Mutations in a nanobody designed against HypA

The target is the hydrogenase maturation factor HypA from Desulfovibrio.

Target sequence: MHEISLVQSLLCMAEEEIFRRNCARLLMARVEYGALSGVVPKALQFCFDAMIQGTPHEGARLELACLPLRLRCPFCGRVFGGQDQDALHLPCPGCGELFGHIVEQGKELILSRLEIL

Starting nanobody (both chains are numbered sequentially): EVQLVESGGGLVQPGGSLRLSCAASGFIIRLYHMSWVRQAPGKGLEWIGVIFVFGNTYYNPSLKSLVTISRDNSKNTLYLQMNSLRAEDTATYYCARIGGYGRGGDLGALDIWGQGTTVTVSS

Structure prediction before any mutation:
Amino acid sequence: MHEISLVQSLLCMAEEEIFRRNCARLLMARVEYGALSGVVPKALQFCFDAMIQGTPHEGARLELACLPLRLRCPFCGRVFGGQDQDALHLPCPGCGELFGHIVEQGKELILSRLEIL
Amino acid sequence: EVQLVESGGGLVQPGGSLRLSCAASGFIIRLYHMSWVRQAPGKGLEWIGVIFVFGNTYYNPSLKSLVTISRDNSKNTLYLQMNSLRAEDTATYYCARIGGYGRGGDLGALDIWGQGTTVTVSS
């Protein structure tokens, strides 16, 4: 499952940072994900909660934040977007063009903050 | 009770390879950070590395190219693979559990130790 792999990588990164800082456990991780990242937030949350049970990190929280889609029309330069990946299929609000929208934001998967003890 | 038992030590020629095993009982190895430590004759303890609960590893920089720590959760067993062995690698090798919220590089955080297995590298 894609979400299991993502959570595994996230937790490995967190453990490396905890070790580097001479700390012992994770309290909170914040992940910022784009609308086009393929992240299913409920599945990611479920996998995270399941993987930390019984470990020193039990009780740690996962905070999830969706980064909005940001598109630019290559023909008129208009910037548009939204919270929904379907915005890729909308006509440019400036010129009506349906094709070639440049994705400037929406594909990210970022571990943006850790709280550790 | 809680126990760690190392095995796989012995005599090996320089340049050779050896895999040590550490069988755990009384606890689930997957739920703890686990470590390998060695002690050469007449010397102090030297930390080798750690495997974290999620499977990532971190090694003493001086040994990083020579060792690999792994585990088999179905057998509740920790492993140390050693390659390109030299006479200076002659030591007693211990596996150890990191207690509770202890850190992998802190020898004082190791709460359960095995009895050790001896590796002799001799030409």
């Amino acid at each position: 499952m894609h979400e299991i792999s993502l959570v595994q990588s996230l937790l490995c990164m967190a453990e490396e940072e905890i070790f580097r800082r001479n700390c012992a456990r994770l309290l909170m991780a914040r992940v910022e994900y784009g609308a086009l990242s393929g992240v299913v937030p409920k599945a990611l949350q479920f996998c995270f909660d399941a993987m930390i049970q019984g470990t020193p990190h039990e009780g740690a929280r996962l905070e999830l934040a969706c980064l909005p889609l940001r598109l630019r029309c290559p023909f008129c330069g208009r910037v548009f977007g939204g919270q929904d990946q379907d915005a890729l299929h909308l006509p440019c609000p400036g010129c009506g063009e349906l094709f070639g929208h440049i994705v400037e934001q929406g594909k990210e998967l970022i571990l943006s903050r850790l709280e550790i003890l | 009770e809680v126990q760690l038992v190392e095995s796989g030590g012995g005599l090996v020629q320089p340049g050779g390879s050896l895999r040590l095993s550490c069988a755990a009982s009384g606890f689930i190895i997957r739920l703890y950070h686990m470590s390998w430590v060695r002690q050469a004759p007449g010397k102090g303890l030297e930390w080798i590395g750690v495997i974290f609960v999620f499977g990532n590893t971190y090694y003493n920089p001086s040994l990083k190219s020579l060792v690999t720590i792994s585990r088999d959760n179905s057998k509740n067993t920790l492993y140390l693979q050693m390659n390109s062995l030299r006479a200076e690698d002659t030591a007693t090798y211990y596996c150890a559990r990191i207690g509770g919220y202890g850190r992998g590089g802190d020898l004082g955080a190791l709460d359960i130790w095995g009895q050790g297995t001896t590796v002799t590298v001799s030409s």

Nothing here comes from a binding experiment, as structures and outcomes alike are computer predictions.

The first mutant changes the nanobody's tyrosine 101 to lysine, in CDR3, where the ring rests against the target's Arg25 and Pro56. It shows poorer predicted binding than the starting design, which remains the template, meaning the best design so far. The model cannot place the mutant reliably. Plausibly, lysine loses the ring's packing and brings a positive charge too near that arginine.

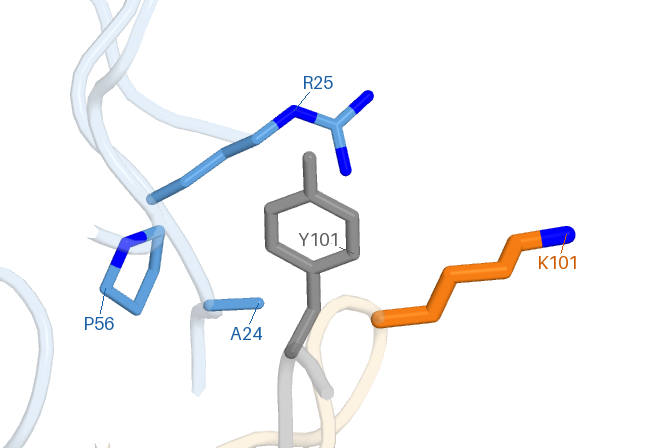
Tyrosine 101 to lysine, with the old side chain in gray, the new one in orange and the target's Ala24, Arg25 and Pro56 in blue. The close-ups each come from a single predicted structure, whose polar contacts are dashed; the text counts only contacts that most of the models share.

In CDR2, valine 53 to histidine is paired with asparagine 56 to tyrosine. Val53 touches the target's Thr55, while Asn56 lies against the target's Cys12 and hydrogen bonds to its backbone. The model expects diminished binding and offers no dependable complex. Both replacements are larger and may crowd the interface, though their effects cannot be separated.

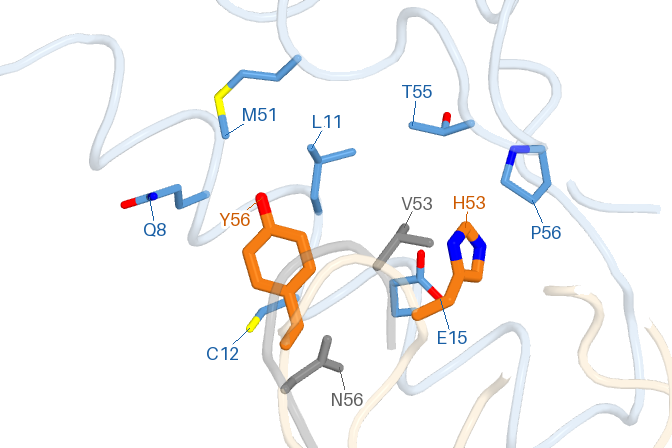
Valine 53 to histidine and asparagine 56 to tyrosine, near the target's Cys12, Glu15 and Thr55.

Phenylalanine 52 to leucine alters a CDR2 residue lying against Glu15 and Phe19 on a target helix. This mutant is predicted to bind far more avidly, and it becomes the template. Leu52 keeps both partners, while the nanobody's Val50 now reaches the target's Phe19 and its Phe54 reaches the target's Cys12. A smaller hydrophobic side chain probably lets its neighbors settle closer to the helix.

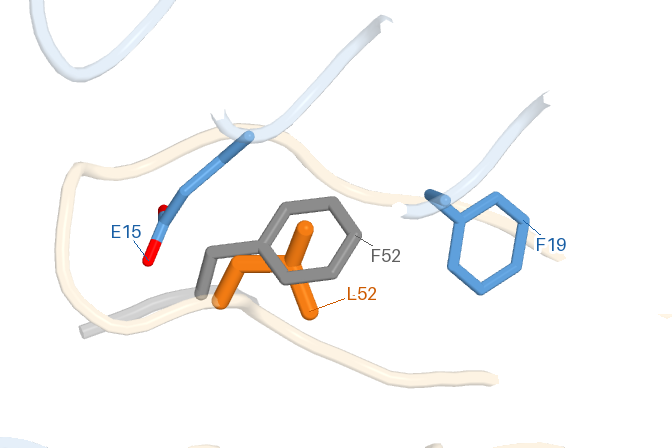
Phenylalanine 52 to leucine, beside the target's Glu15 and Phe19.

Leucine 52 to histidine comes with tyrosine 58 to lysine. Both old CDR2 residues touch the target's Phe19, and the leucine also meets its Glu15. The computed outcome is a large loss of engagement, with no trustworthy placement. The likely cause is that polar or charged groups make poor cover for a phenyl ring.

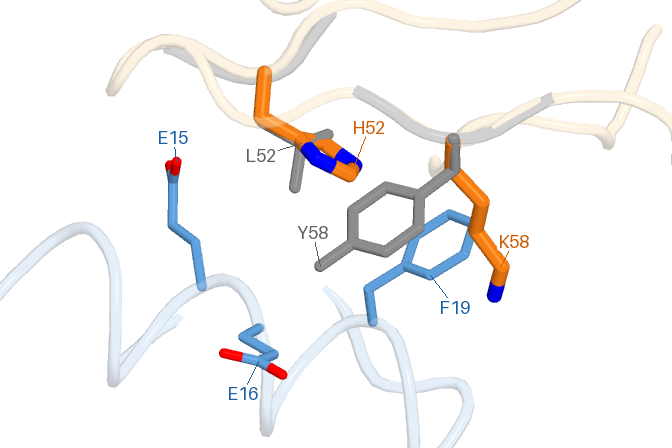
Leucine 52 to histidine and tyrosine 58 to lysine, overlaid on the template's pose by the target's Glu15, Glu16 and Phe19.

Arginine 103 to leucine replaces a CDR3 residue that lies along the target's Asn22 and Cys23, hydrogen bonding to that asparagine and to the target's Phe19 backbone. The mutant shows much poorer predicted binding, and its position on HypA is uncertain. Leucine's side chain cannot hydrogen bond and may be too short and greasy for this loop.

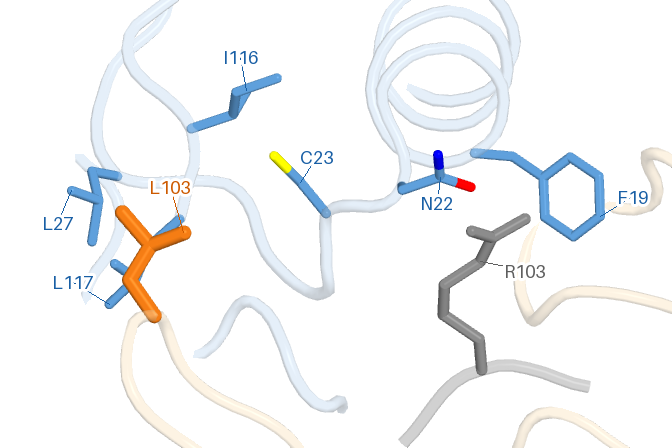
Arginine 103 to leucine, overlaid on the template's pose near the target's Phe19, Asn22 and Cys23.

Glycine 100 to valine and tyrosine 101 to asparagine are made together in CDR3. The glycine grazes the target's Pro56, and the tyrosine covers the target's Arg25 and Pro56. The model expects improved binding, so both mutations enter the template. Val100 still only brushes the proline, but Asn101 hydrogen bonds to the arginine. A neutral acceptor should suit that partner better than the earlier lysine does, although the valine may share the credit.

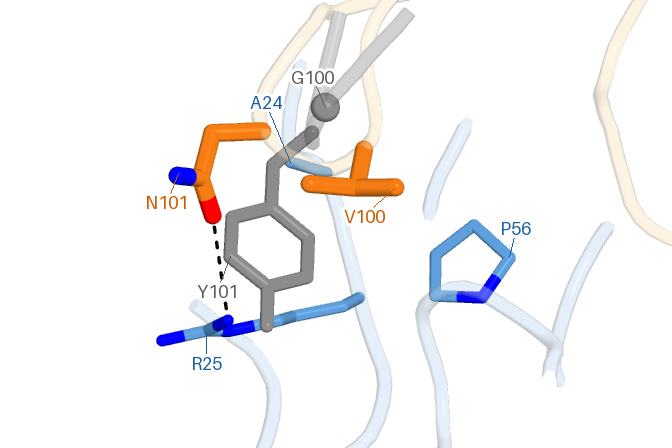
Glycine 100 to valine and tyrosine 101 to asparagine, with the target's Ala24, Arg25 and Pro56.

The next mutant combines arginine 30 to leucine in CDR1 with phenylalanine 54 to aspartate in CDR2. Arg30 hardly reaches the target's Met51. Phe54 nestles among the target's Leu11, Cys12, Glu15, Met51 and His57, and its backbone hydrogen bonds to the target's Gln8 and Glu15. Predicted binding is far less avid than the template's, and no reliable complex emerges. Aspartate is the likelier culprit, since it removes the ring and puts a negative charge near a glutamate.

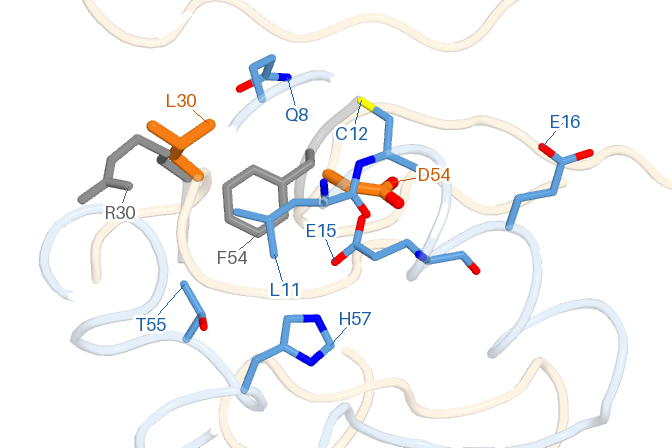
Arginine 30 to leucine and phenylalanine 54 to aspartate, overlaid on the template's pose by the target's Leu11, Glu15 and His57.

Asparagine 56 to glycine and tyrosine 58 to asparagine replace, respectively, a hydrogen bond partner of the target's Cys12 backbone and a ring against its Phe19. The modelled result is a large loss, and the nanobody has no clear placement. Either shortened side chain could cost CDR2 its hold on the helix.

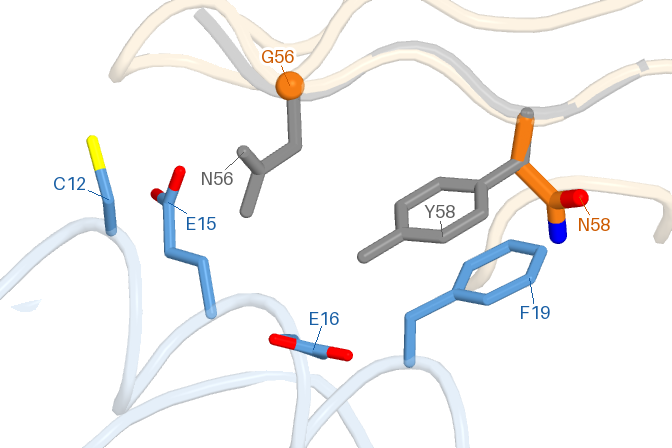
Asparagine 56 to glycine and tyrosine 58 to asparagine, overlaid on the template's pose near the target's Cys12 and Phe19.

Glycine 104 to valine adds a side chain where CDR3 skims the target's Phe19 and Asn22. This mutant shows much poorer computed binding. The nanobody docks differently, and Val104 finds no lasting partner. With its present neighbors, the loop may be unable to fit valine while keeping its shape.

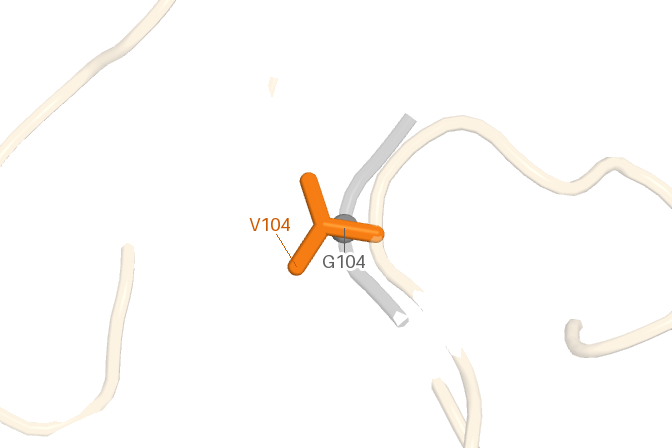
Glycine 104 to valine, with the template overlaid on the mutant's pose and no target residue near enough to draw.

Leucine 31 to asparagine changes a CDR1 residue resting on the target's Gly54. The model expects essentially unaltered binding, and the template keeps leucine. Asn31 holds the same contact, and the nanobody's Arg30 gains a hydrogen bond to the target's Met51 backbone without evident benefit. This spot apparently does not need a hydrophobic side chain.

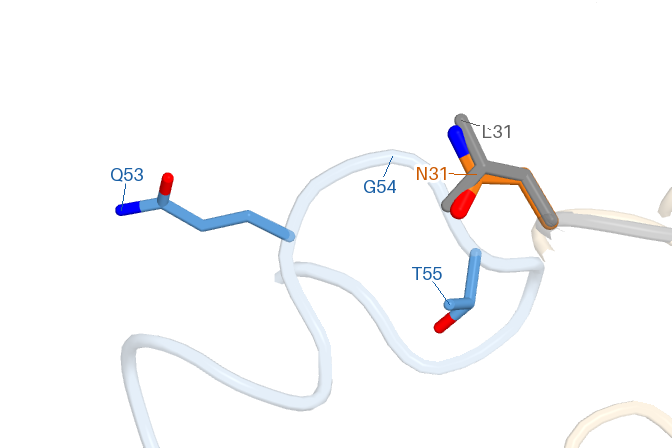
Leucine 31 to asparagine, beside the target's Gln53, Gly54 and Thr55.

Leucine 31 to threonine, again opposite the target's Gly54, is combined with phenylalanine 54 to histidine, in the patch around the target's Leu11 and Met51. The mutant is expected to bind far less avidly, and the model cannot settle on a complex. Since position 31 tolerates asparagine, suspicion falls on histidine, which is smaller and more polar than phenylalanine.

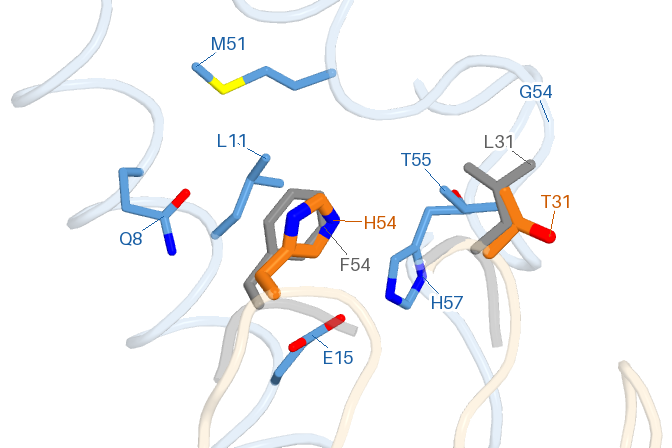
Leucine 31 to threonine and phenylalanine 54 to histidine, with the target's Leu11, Met51, Gly54 and His57.

Arginine 30 to glutamine and phenylalanine 54 to glycine alter the light touch on the target's Met51 and the ring in the same patch. The predicted outcome is a large loss of engagement, with no convincing placement. Glycine presumably leaves the ring's space empty and loosens the backbone, though the glutamine is not tested alone.

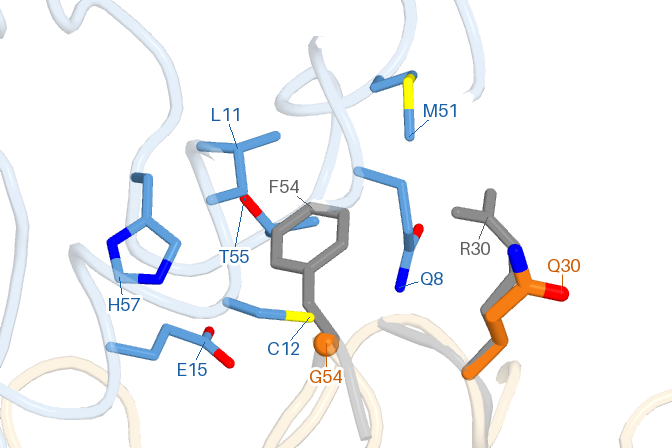
Arginine 30 to glutamine and phenylalanine 54 to glycine, overlaid on the template's pose by the target's Leu11, Glu15 and Met51.

Tyrosine 58 to asparagine comes with arginine 103 to glycine. In the current template, Tyr58 leans on the target's Phe19, and Arg103 on the target's Asn22 and Cys23. The mutant shows much poorer predicted binding. It sits differently on HypA, with neither new residue in steady contact, perhaps because CDR2 and CDR3 lose support at once.

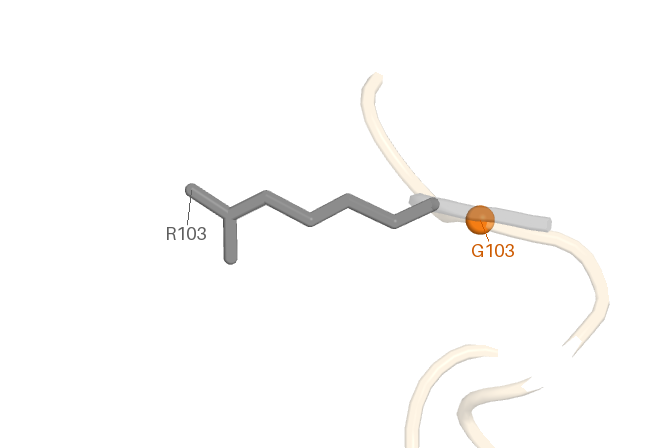
Arginine 103 to glycine, with the template overlaid on the mutant's pose and no target residue within drawing range.

Arginine 103 to tryptophan and glycine 104 to valine change adjacent residues facing the target's Phe19, Asn22 and Cys23. The model expects greatly diminished binding and leaves the geometry unresolved. The valine alone is already costly, so this says only that tryptophan does not rescue it.

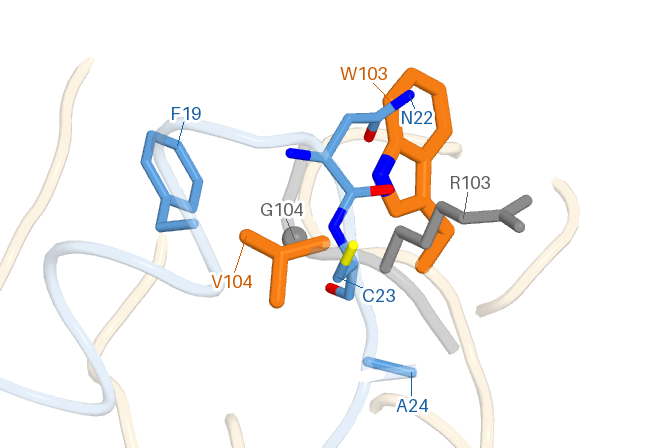
Arginine 103 to tryptophan and glycine 104 to valine, overlaid on the template's pose near the target's Phe19, Asn22 and Cys23.

Tyrosine 58 to proline and valine 100 to threonine replace the ring against the target's Phe19 and a glancing contact with its Pro56. This mutant is predicted to bind far less avidly, with no dependable docking. Proline seems the more damaging mutation, since it removes the aromatic surface and can distort the backbone, whereas threonine resembles valine in shape.

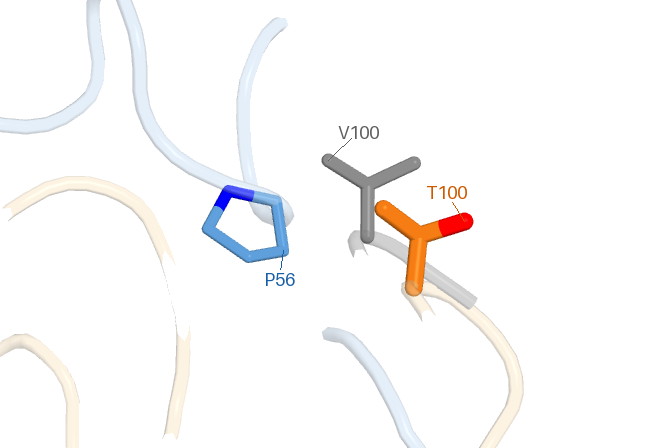
Valine 100 to threonine, beside the target's Pro56.

Glycine 104 to valine is next paired with glycine 105 to arginine. Both glycines lightly touch the target's Phe19, and the first also brushes its Asn22. The computed outcome is an improvement, and the pair joins the template. Val104 now packs against the target's Ile18 and Phe19, while its backbone hydrogen bonds to the target's Asn22 and to the main chain of its Cys23. Arg105 lies over the target's Phe19 and Asn22, hydrogen bonds to the target's backbone at Phe19 and Arg20, and uses its own backbone to bond to that asparagine. The nanobody's Asp106 also bonds to the asparagine, although its Phe54 loses contact with the target's Cys12.

Because the valine alone fares badly on the same template, Arg105 makes the difference. It may anchor CDR3 at the end of the helix, where exposed carbonyls suit arginine, and so hold the valine in a useful position. Whether arginine would help without valine is untested.

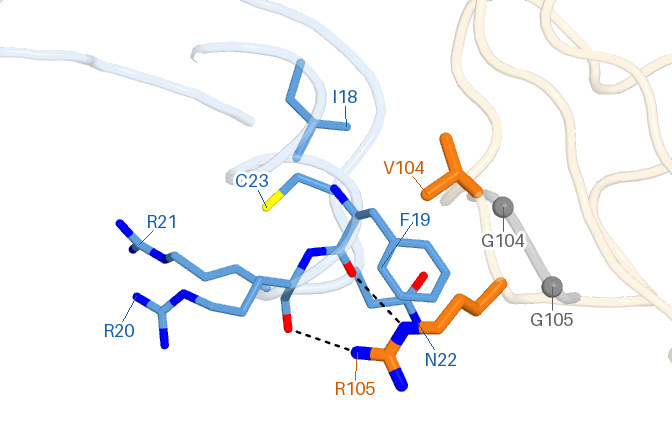
Glycine 104 to valine and glycine 105 to arginine, along the target's Ile18 through Cys23.

Tyrosine 58 to asparagine is combined with valine 104 to glycine. Both old residues touch the target's Phe19, and the valine also engages its Ile18, Asn22 and Cys23. The mutant shows much poorer modelled binding. The nanobody adopts another pose in which neither replacement keeps a stable contact, probably because too much packing around that phenylalanine is gone.

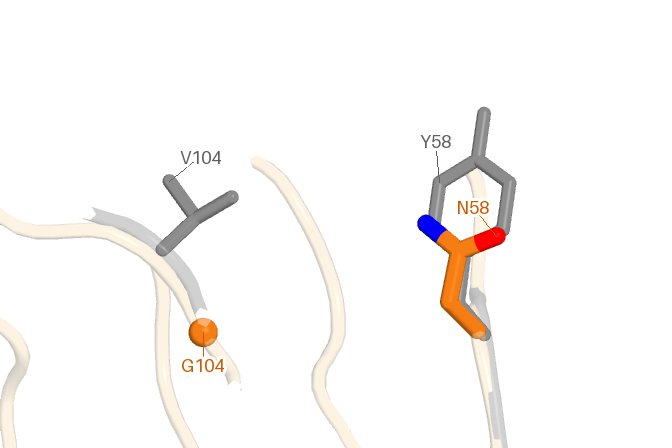
Tyrosine 58 to asparagine and valine 104 to glycine, with the template overlaid on the mutant's pose and no target residue close enough to show.

Arginine 103 to lysine changes the side chain lying along the target's Asn22 and Cys23. The model expects about the same binding, so the template keeps arginine. Lysine preserves both contacts. Given the losses in mutants carrying leucine, glycine or tryptophan here, a long, flexible, positive side chain appears to be what matters.

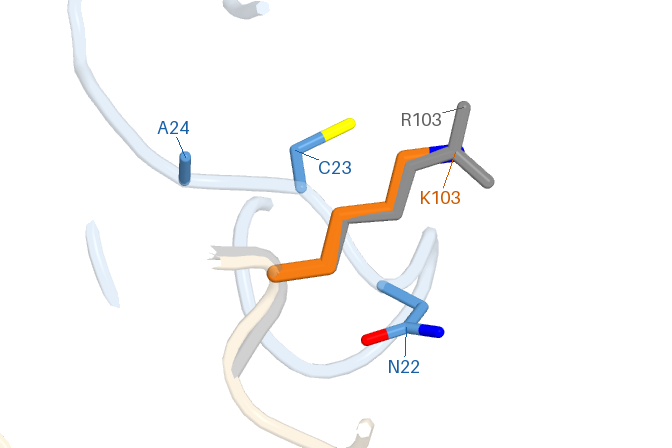
Arginine 103 to lysine, with the target's Asn22, Cys23 and Ala24.

The best design overall carries phenylalanine 52 to leucine, glycine 100 to valine, tyrosine 101 to asparagine, glycine 104 to valine and glycine 105 to arginine. Its predicted binding is far better than the starting nanobody's, and its interface is modelled with confidence.

Final sequence: EVQLVESGGGLVQPGGSLRLSCAASGFIIRLYHMSWVRQAPGKGLEWIGVILVFGNTYYNPSLKSLVTISRDNSKNTLYLQMNSLRAEDTATYYCARIGVNGRVRDLGALDIWGQGTTVTVSS

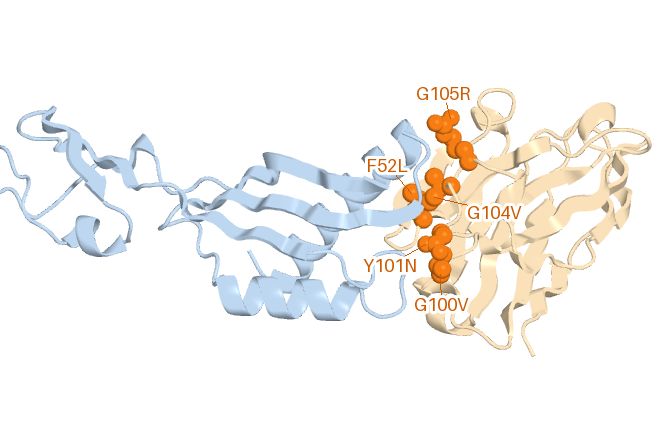
The whole final complex, with HypA in pale blue, the nanobody in pale orange and the side chains that differ from the start as orange spheres.

Taken together, the predictions favor a binder that surrounds the target's Phe19 with hydrophobic and aromatic side chains, here framework Trp47 along with Val50, Tyr58 and Val104. Along the same helix, they favor leucine over phenylalanine at binder position 52, a phenyl ring at 54 against the target's Leu11, Met51 and His57, and an asparagine at 56 bonded to the target's Cys12 backbone. In CDR3, they favor Val100 with a neutral acceptor at 101, facing the target's Pro56 and Arg25, then arginine or lysine at 103, and Val104 together with Arg105 for hydrogen bonding around the target's Asn22. Binder position 31 accepts either leucine or asparagine.

The predictions disfavor lysine at binder position 101, leucine at 103, and valine at 104 without Arg105. On evidence from paired mutations only, they also argue against extra bulk at 53 and 56 and against giving up the rings of Phe54 or Tyr58.